# Editing an antibody Fv against KhpA

The target is the RNA-binding protein KhpA from Streptococcus pneumoniae serotype 4.

Target sequence: MDTIENLIIAIVKPLISQPDALTIKIEDTPEFLEYHLNLDQSDVGRVIGRKGRTISAIRTIVYSVPTEYKKVRIVIDEK

Starting Fv, numbered sequentially along each chain: VH: EVQLVQSGAEVKKPGSSVKVSCKASGYFLLTDIISWVRQAPGQGLEWMGEIEVFFDKTYYAQKFQGRVTITADESTSTAYMELSSLRSEDTAVYYCARENEVFPDRYYWGQGTLVTVSS VL: NFMLTQPHSVSESPGKTVTISCTRSSGSISSYFVQWYQQRPGSAPTTVIYRSDKRPSGVPDRFSGSIDSSSNSASLTISGLKTEDEADYYCQSSDSSLRVRVFGGGTKLTVL

The predicted pose of the binder on its target:
Amino acid sequence: MDTIENLIIAIVKPLISQPDALTIKIEDTPEFLEYHLNLDQSDVGRVIGRKGRTISAIRTIVYSVPTEYKKVRIVIDEK
Amino acid sequence: EVQLVQSGAEVKKPGSSVKVSCKASGYFLLTDIISWVRQAPGQGLEWMGEIEVFFDKTYYAQKFQGRVTITADESTSTAYMELSSLRSEDTAVYYCARENEVFPDRYYWGQGTLVTVSS
Amino acid sequence: NFMLTQPHSVSESPGKTVTISCTRSSGSISSYFVQWYQQRPGSAPTTVIYRSDKRPSGVPDRFSGSIDSSSNSASLTISGLKTEDEADYYCQSSDSSLRVRVFGGGTKLTVL
């Protein structure tokens, strides 16, 4: 489990009501290394926050981690 | 359901400016990207530029650099595109489009705004 | 910058399959996502393919997108053609290092 995956889990799990439903799939795309979050649909709003403020804060922290490969992106998979 | 509603058609004289608005039916998320694309009569689609709402960072096609300004107002969920020094060849339908970096399957287009530049 | 070249027009009969090509002039087609848009006469474009091969919700699975690195091209394939598929189709790609997006010239699909 990589450093960025561990960081996302550590931030997101405390924010949600069903932390054991959280899984992350890493997808290596042409432009980005993408971390696809799967979580209970009822928790998506908690992770996003009002007007996206929570997910934007999470992105700020996670994107500050130095990478040598590709820039990272967080994606939320719906259904 | 998310919809984009653009301002009404405009008739402008050469040398003037136009400002087209694009309002989301809900709130813009800070992770939204708003793009502007135009289409002259009988022609194809032409990308003008875009704004990353979270970073307040804009990117413009070289052809429009210096004439186009793209802005977003998070409080009203409205994006704007202003094109200055209008010429007759700027007559086109101007579209806004919304995509989201966190939800990449969310890809929506506005209805378009006709801008006619004539003397 | 780069160009995306599409055929000006294609036609095919209802029920058949059509493929619309989109060839990139410089840089690798496979290094950046390709989108496909449908535009019916008098209407705004709608997205039918994003990220080269994915469909937004509500787009029929008879629409598919693909990449061919050897010809440096993307393709939109529409199977089981219907008369309502008659429209203009545009590909779009980017150079994310420059944050530039480019549309192809468009292809008019006629369903005879």

All structures and binding changes here are computed predictions, not measurements.

## Design 1: What do VL Asp53 to Ser and VL Arg99 to Lys do?

Prediction: This design binds better than the starting Fv and becomes the current lead. Neither position holds a steady contact with the target, before or after. VL Ser96 gains a hydrogen bond to target Glu31, so the benefit may be indirect.

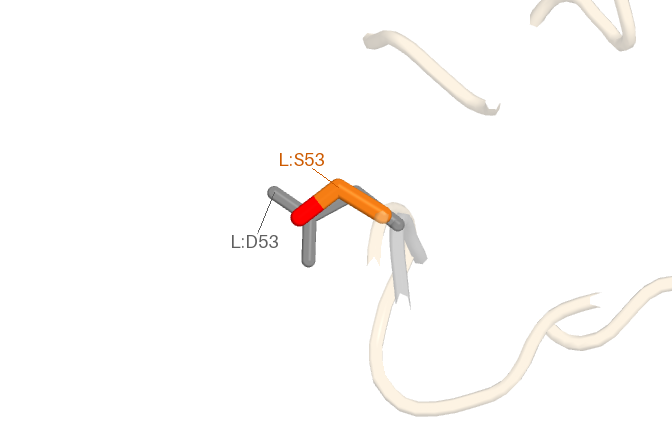
VL Asp53 to Ser, with the old side chain gray and the new one orange; target residues, blue in close-ups, are too distant to appear. Here and below, any dashes link polar atoms that lie close in one sampled model; a bond that most other predictions lack is treated as absent in the text.

## Design 2: How do VH Thr31 to Val and VH Phe54 to Met fare?

Prediction: Binding is expected to be worse than the current lead's. VH Val31 loses threonine's contact with target Arg59, while VH position 54 moves from target Ser56 to Arg59, Thr60 and Tyr63. The first VH loop also loses its backbone hydrogen bond from VH Leu30 to target Lys51, which may outweigh the new packing.

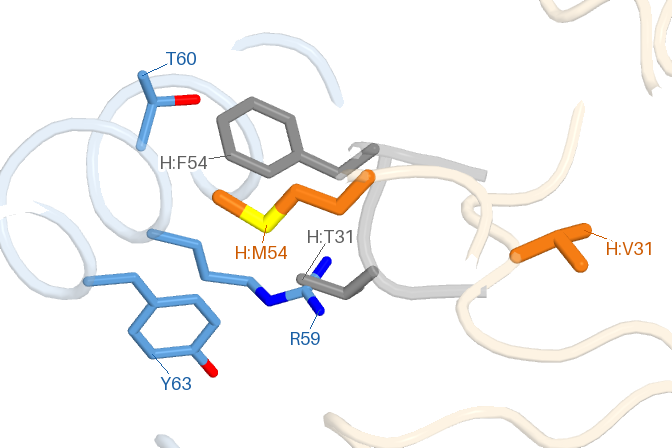
VH Thr31 to Val and Phe54 to Met near target Arg59, Thr60 and Tyr63, with the old binder overlaid on the new pose.

## Design 3: What follows from VH Glu101 to Trp and VL Ser31 to Met?

Prediction: The pair is predicted to bind far worse. In the current lead, VH Glu101 forms a salt bridge with target Arg59, while VL Ser31 only grazes the target. Replacing that charge with a bulky ring is a plausible cause, but the edited binder cannot be placed reliably.

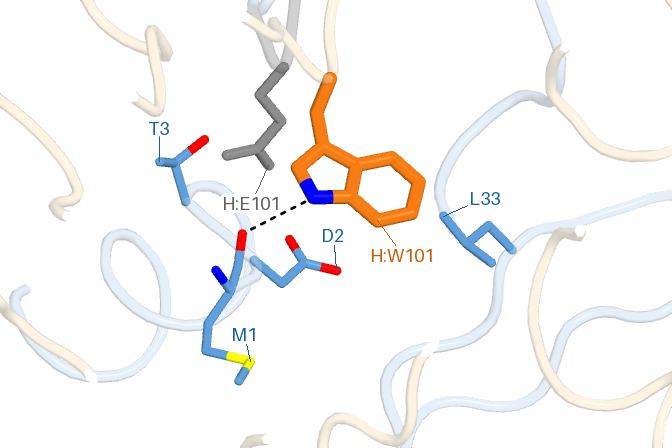
VH Glu101 to Trp with target Met1, Asp2, Thr3 and Leu33, the old binder overlaid on the new pose.

## Design 4: What about VL Tyr32 to His and VL Arg51 to His?

Prediction: Modelled binding worsens. VL Tyr32's packing against target Glu31 and VL Arg51's salt bridge to target Glu34 both fade to glancing contacts. Histidine is shorter than arginine and mostly uncharged, so it probably suits this acidic patch less well.

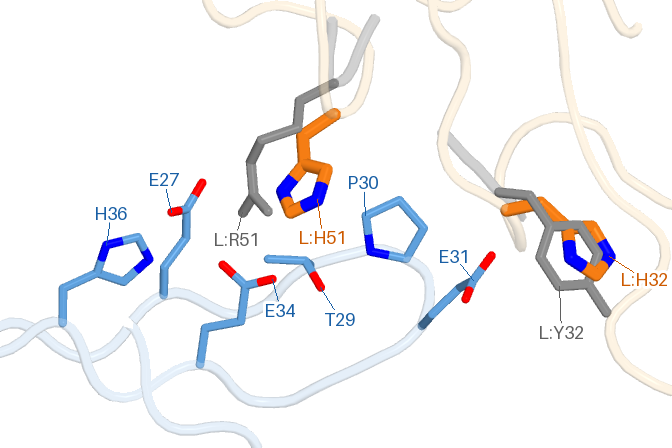
VL Tyr32 to His and Arg51 to His beside target Glu27, Pro30, Glu31 and Glu34.

## Design 5: What do VL Ser31 to Phe and VL Ser96 to Tyr change?

Prediction: This design is computed to bind worse. VL Phe31 still only brushes the target. VL Tyr96 hydrogen-bonds to target Glu31, now through backbone, and adds contacts with target Phe32 and Arg73. The cost may lie elsewhere: VL Asp95 approaches the like-charged target Glu31, and VH Phe103 loses contact with target Val44.

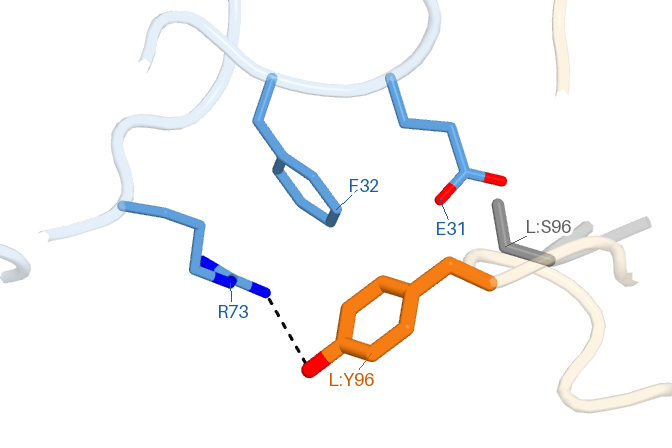
VL Ser96 to Tyr with target Glu31, Phe32 and Arg73.

## Design 6: How do VH Phe54 to Met and VL Ser52 to Asn fare?

Prediction: Better binding is expected, and both edits join the current lead. VH Met54 rests against target Ser56 as phenylalanine does, and VL position 52 has no lasting contact either way, so the contacts leave the gain unexplained. VH Met54 also appears in design 2, which casts suspicion on the valine edit there.

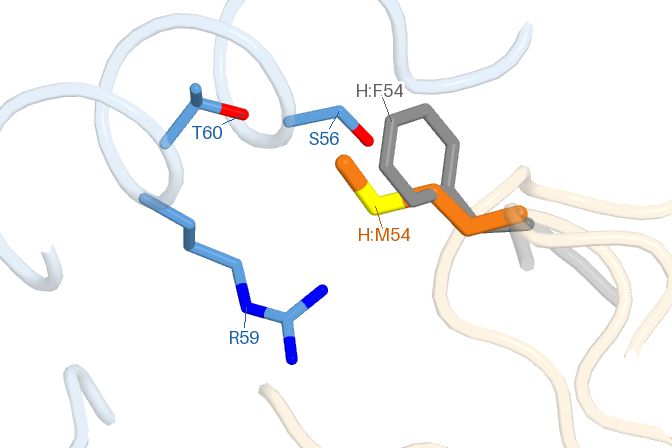
VH Phe54 to Met near target Ser56, Arg59 and Thr60.

## Design 7: What happens with VH Tyr27 to Gln and VH Leu30 to Tyr?

Prediction: The design is predicted to bind worse than the current lead. Both positions keep their contacts with target Lys51, VH Tyr30 adds a hydrogen bond to target Arg53, and VH Glu74 gains a salt bridge to target Lys51. However, VH Phe103 again loses target Val44, and exposed polar bonds may not repay lost hydrophobic packing.

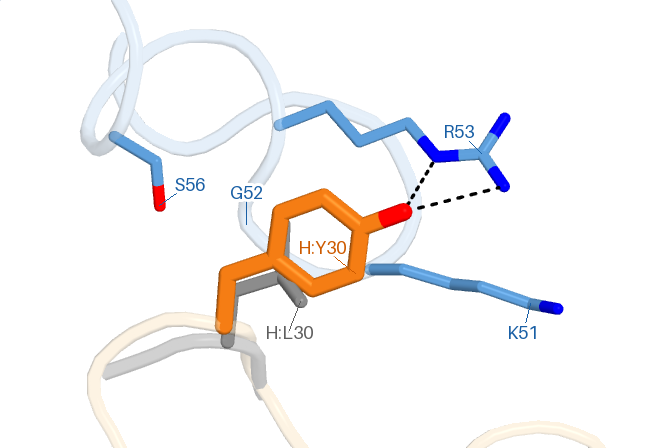
VH Leu30 to Tyr beside target Lys51, Gly52, Arg53 and Ser56.

## Design 8: What do VH Phe103 to Arg and VL Tyr32 to Asn do?

Prediction: Computed binding is far worse. VH Arg103 forms a salt bridge with target Glu78 and still meets Ile76, but gives up phenylalanine's contacts with target Val44 and Ile48. VL Asn32 trades packing against target Glu31 for a hydrogen bond. A charged side chain probably suits the hydrophobic patch poorly, though either edit could contribute.

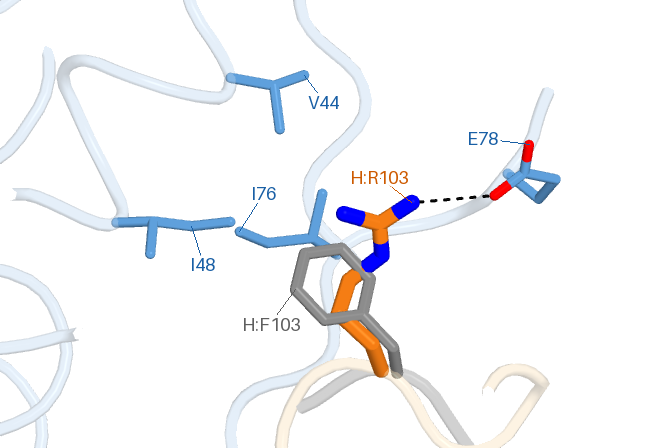
VH Phe103 to Arg with target Val44, Ile48, Ile76 and Glu78.

## Design 9: What about VL Ser31 to Trp and VL Tyr32 to His?

Prediction: These edits leave the Fv predicted to bind worse. Despite its size, VL Trp31 only skims target Pro30 and Glu31, as serine does. VL His32 keeps the packing against target Glu31 and adds a hydrogen bond. One possible cost is repulsion, since VL Arg51 now lies near target Arg73.

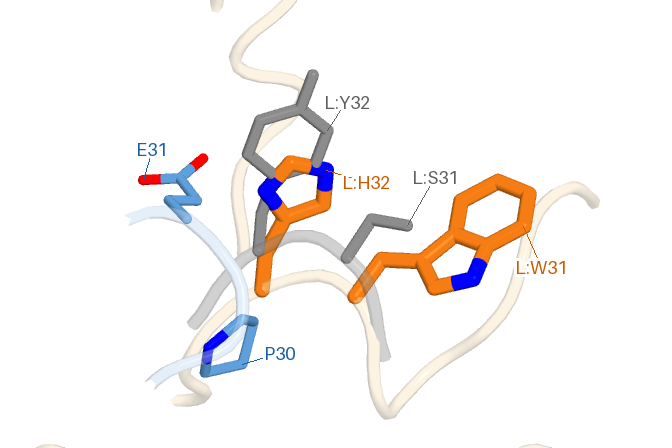
VL Ser31 to Trp and Tyr32 to His beside target Pro30 and Glu31.

## Design 10: What follows from VH Phe28 to Pro and VH Met54 to Leu?

Prediction: Expected binding is about the same, so the current lead stays. VH Pro28 settles against target Lys51 and Gly52, where phenylalanine only grazes Lys51. VH Leu54 keeps target Ser56 and adds Arg59. Meanwhile VH Tyr27, Leu29 and Leu30 lose their contacts with target Lys51, so gains and losses may cancel.

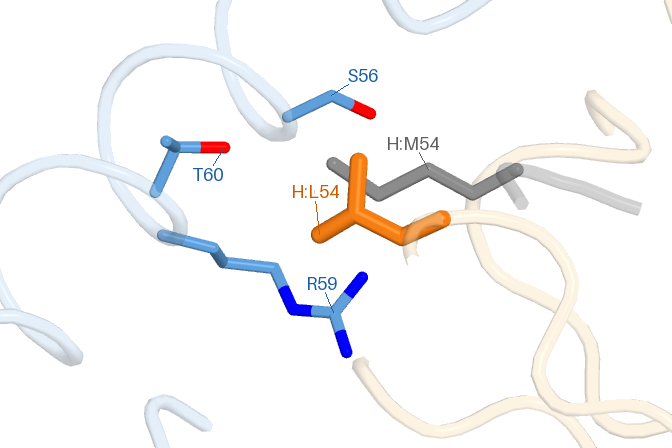
VH Met54 to Leu near target Ser56, Arg59 and Thr60.

## Design 11: How do VH Phe103 to Asn and VL Ser96 to Arg fare?

Prediction: Far worse binding is expected. The edits remove the ring lying against target Val44, Ile48 and Ile76, and the serine bonded to target Glu31. No dependable pose emerges, so the new contacts are unknown. Together with design 8, this suggests that VH position 103 needs a hydrophobic side chain.

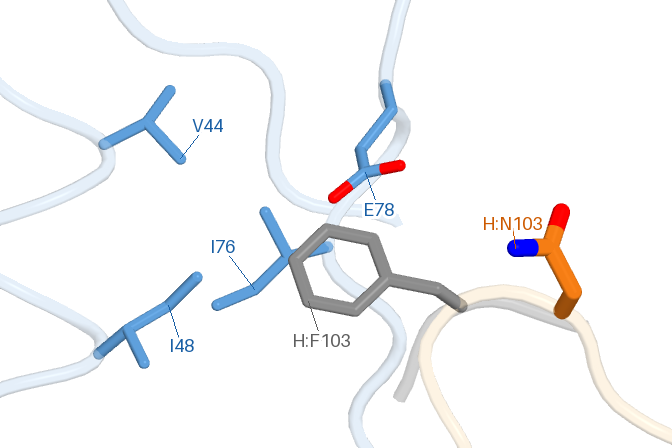
VH Phe103 to Asn with target Val44, Ile48, Ile76 and Glu78.

## Design 12: What happens with VH Ile33 to Thr and VH Asp105 to Thr?

Prediction: This design is predicted to bind better and becomes the current lead. VH Asp105 places a negative charge near target Glu78, whereas threonine offers it a hydrogen bond. VH position 33 makes no steady contact in either form, and VH Glu101 gains a hydrogen bond to target Tyr63. Relieved repulsion is a likely explanation, though neither edit is tested alone.

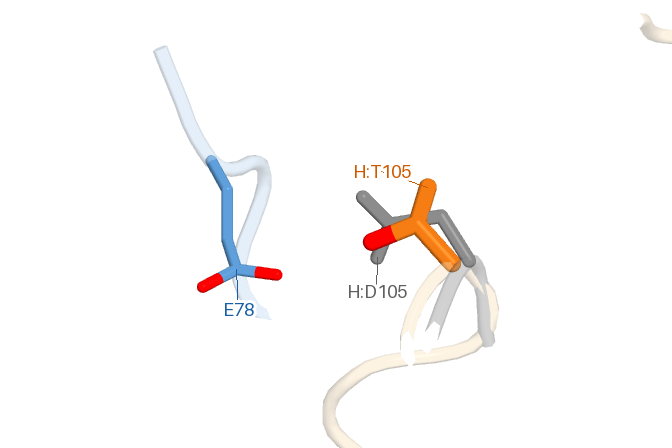
VH Asp105 to Thr beside target Glu78.

## Design 13: What do VH Thr31 to Val and VL Lys99 to Asn change?

Prediction: Modelled binding is far worse than the current lead's. VH position 31 shifts from target Arg59 to Ile55, while VL position 99 still has no steady contact. As in design 2, VH Tyr27, Leu29 and Leu30 let go of target Lys51. Valine resembles threonine but lacks its hydroxyl, which may help position this loop.

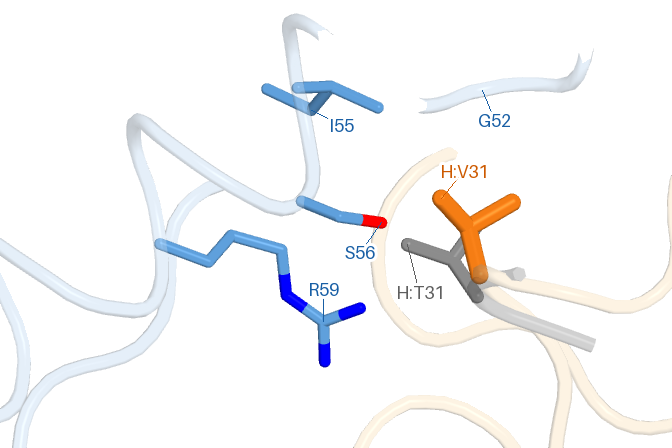
VH Thr31 to Val near target Gly52, Ile55, Ser56 and Arg59.

## Design 14: What about VH Met54 to Leu and VL Ser30 to Gly?

Prediction: The pair is expected to bind worse. Methionine's packing against target Ser56 dwindles to a light touch with leucine, and VH Phe103 loses target Val44. VL Gly30, like serine, hardly reaches target Pro30. Looser packing may be responsible, but design 10 carries the same leucine without a net loss.

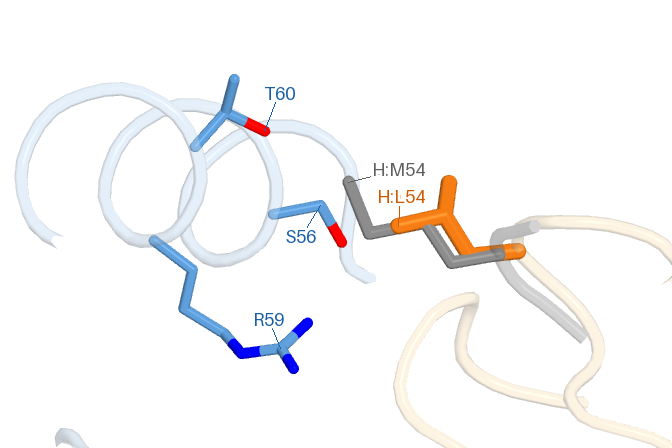
VH Met54 to Leu with target Ser56, Arg59 and Thr60.

## Which design comes out best?

Design 12 is predicted to bind far better than the starting Fv, with moderate confidence in its modelled interface. It carries VH Ile33 to Thr, Phe54 to Met and Asp105 to Thr, plus VL Ser52 to Asn, Asp53 to Ser and Arg99 to Lys.

Final sequence: VH: EVQLVQSGAEVKKPGSSVKVSCKASGYFLLTDTISWVRQAPGQGLEWMGEIEVMFDKTYYAQKFQGRVTITADESTSTAYMELSSLRSEDTAVYYCARENEVFPTRYYWGQGTLVTVSS VL: NFMLTQPHSVSESPGKTVTISCTRSSGSISSYFVQWYQQRPGSAPTTVIYRNSKRPSGVPDRFSGSIDSSSNSASLTISGLKTEDEADYYCQSSDSSLKVRVFGGGTKLTVL

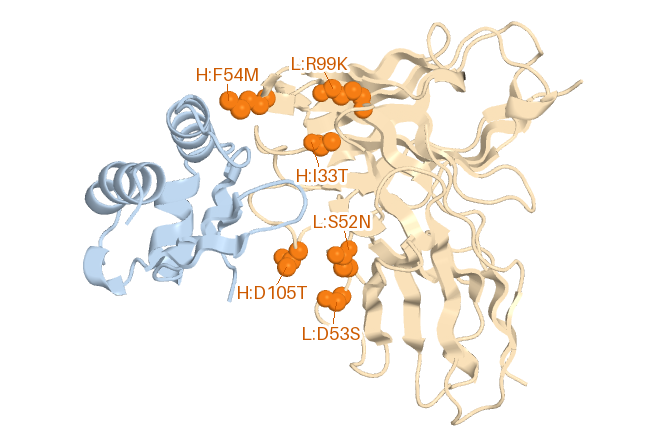
The final complex, with the target pale blue, the binder pale orange and the changed side chains as orange spheres.

## What does KhpA want from a binder?

The predictions favor a hydrophobic center: VH Phe103 against target Val44, Ile48 and Ile76, with VH Val102 pairing its backbone with target Ile76. Around it they favor complementary polar groups: acidic VH Glu101 for target Arg59 and Arg73, neutral VH Thr105 and basic VH Arg106 for target Glu78, and basic VL Arg51 for target Glu27 and Glu34.

At the edges, they favor VH Thr31 by target Arg59, VH Met54 on target Ser56, and the backbone bond from VH Leu30 to target Lys51. Aromatic VL Tyr32 and small, polar VL Ser96 meet target Glu31.

Because the edits come in pairs, blame is tentative. Still, the predictions argue against polar residues at VH position 103, valine at VH position 31, bulk at VL position 31, and like charges facing each other. Added contacts alone do not ensure better predicted binding.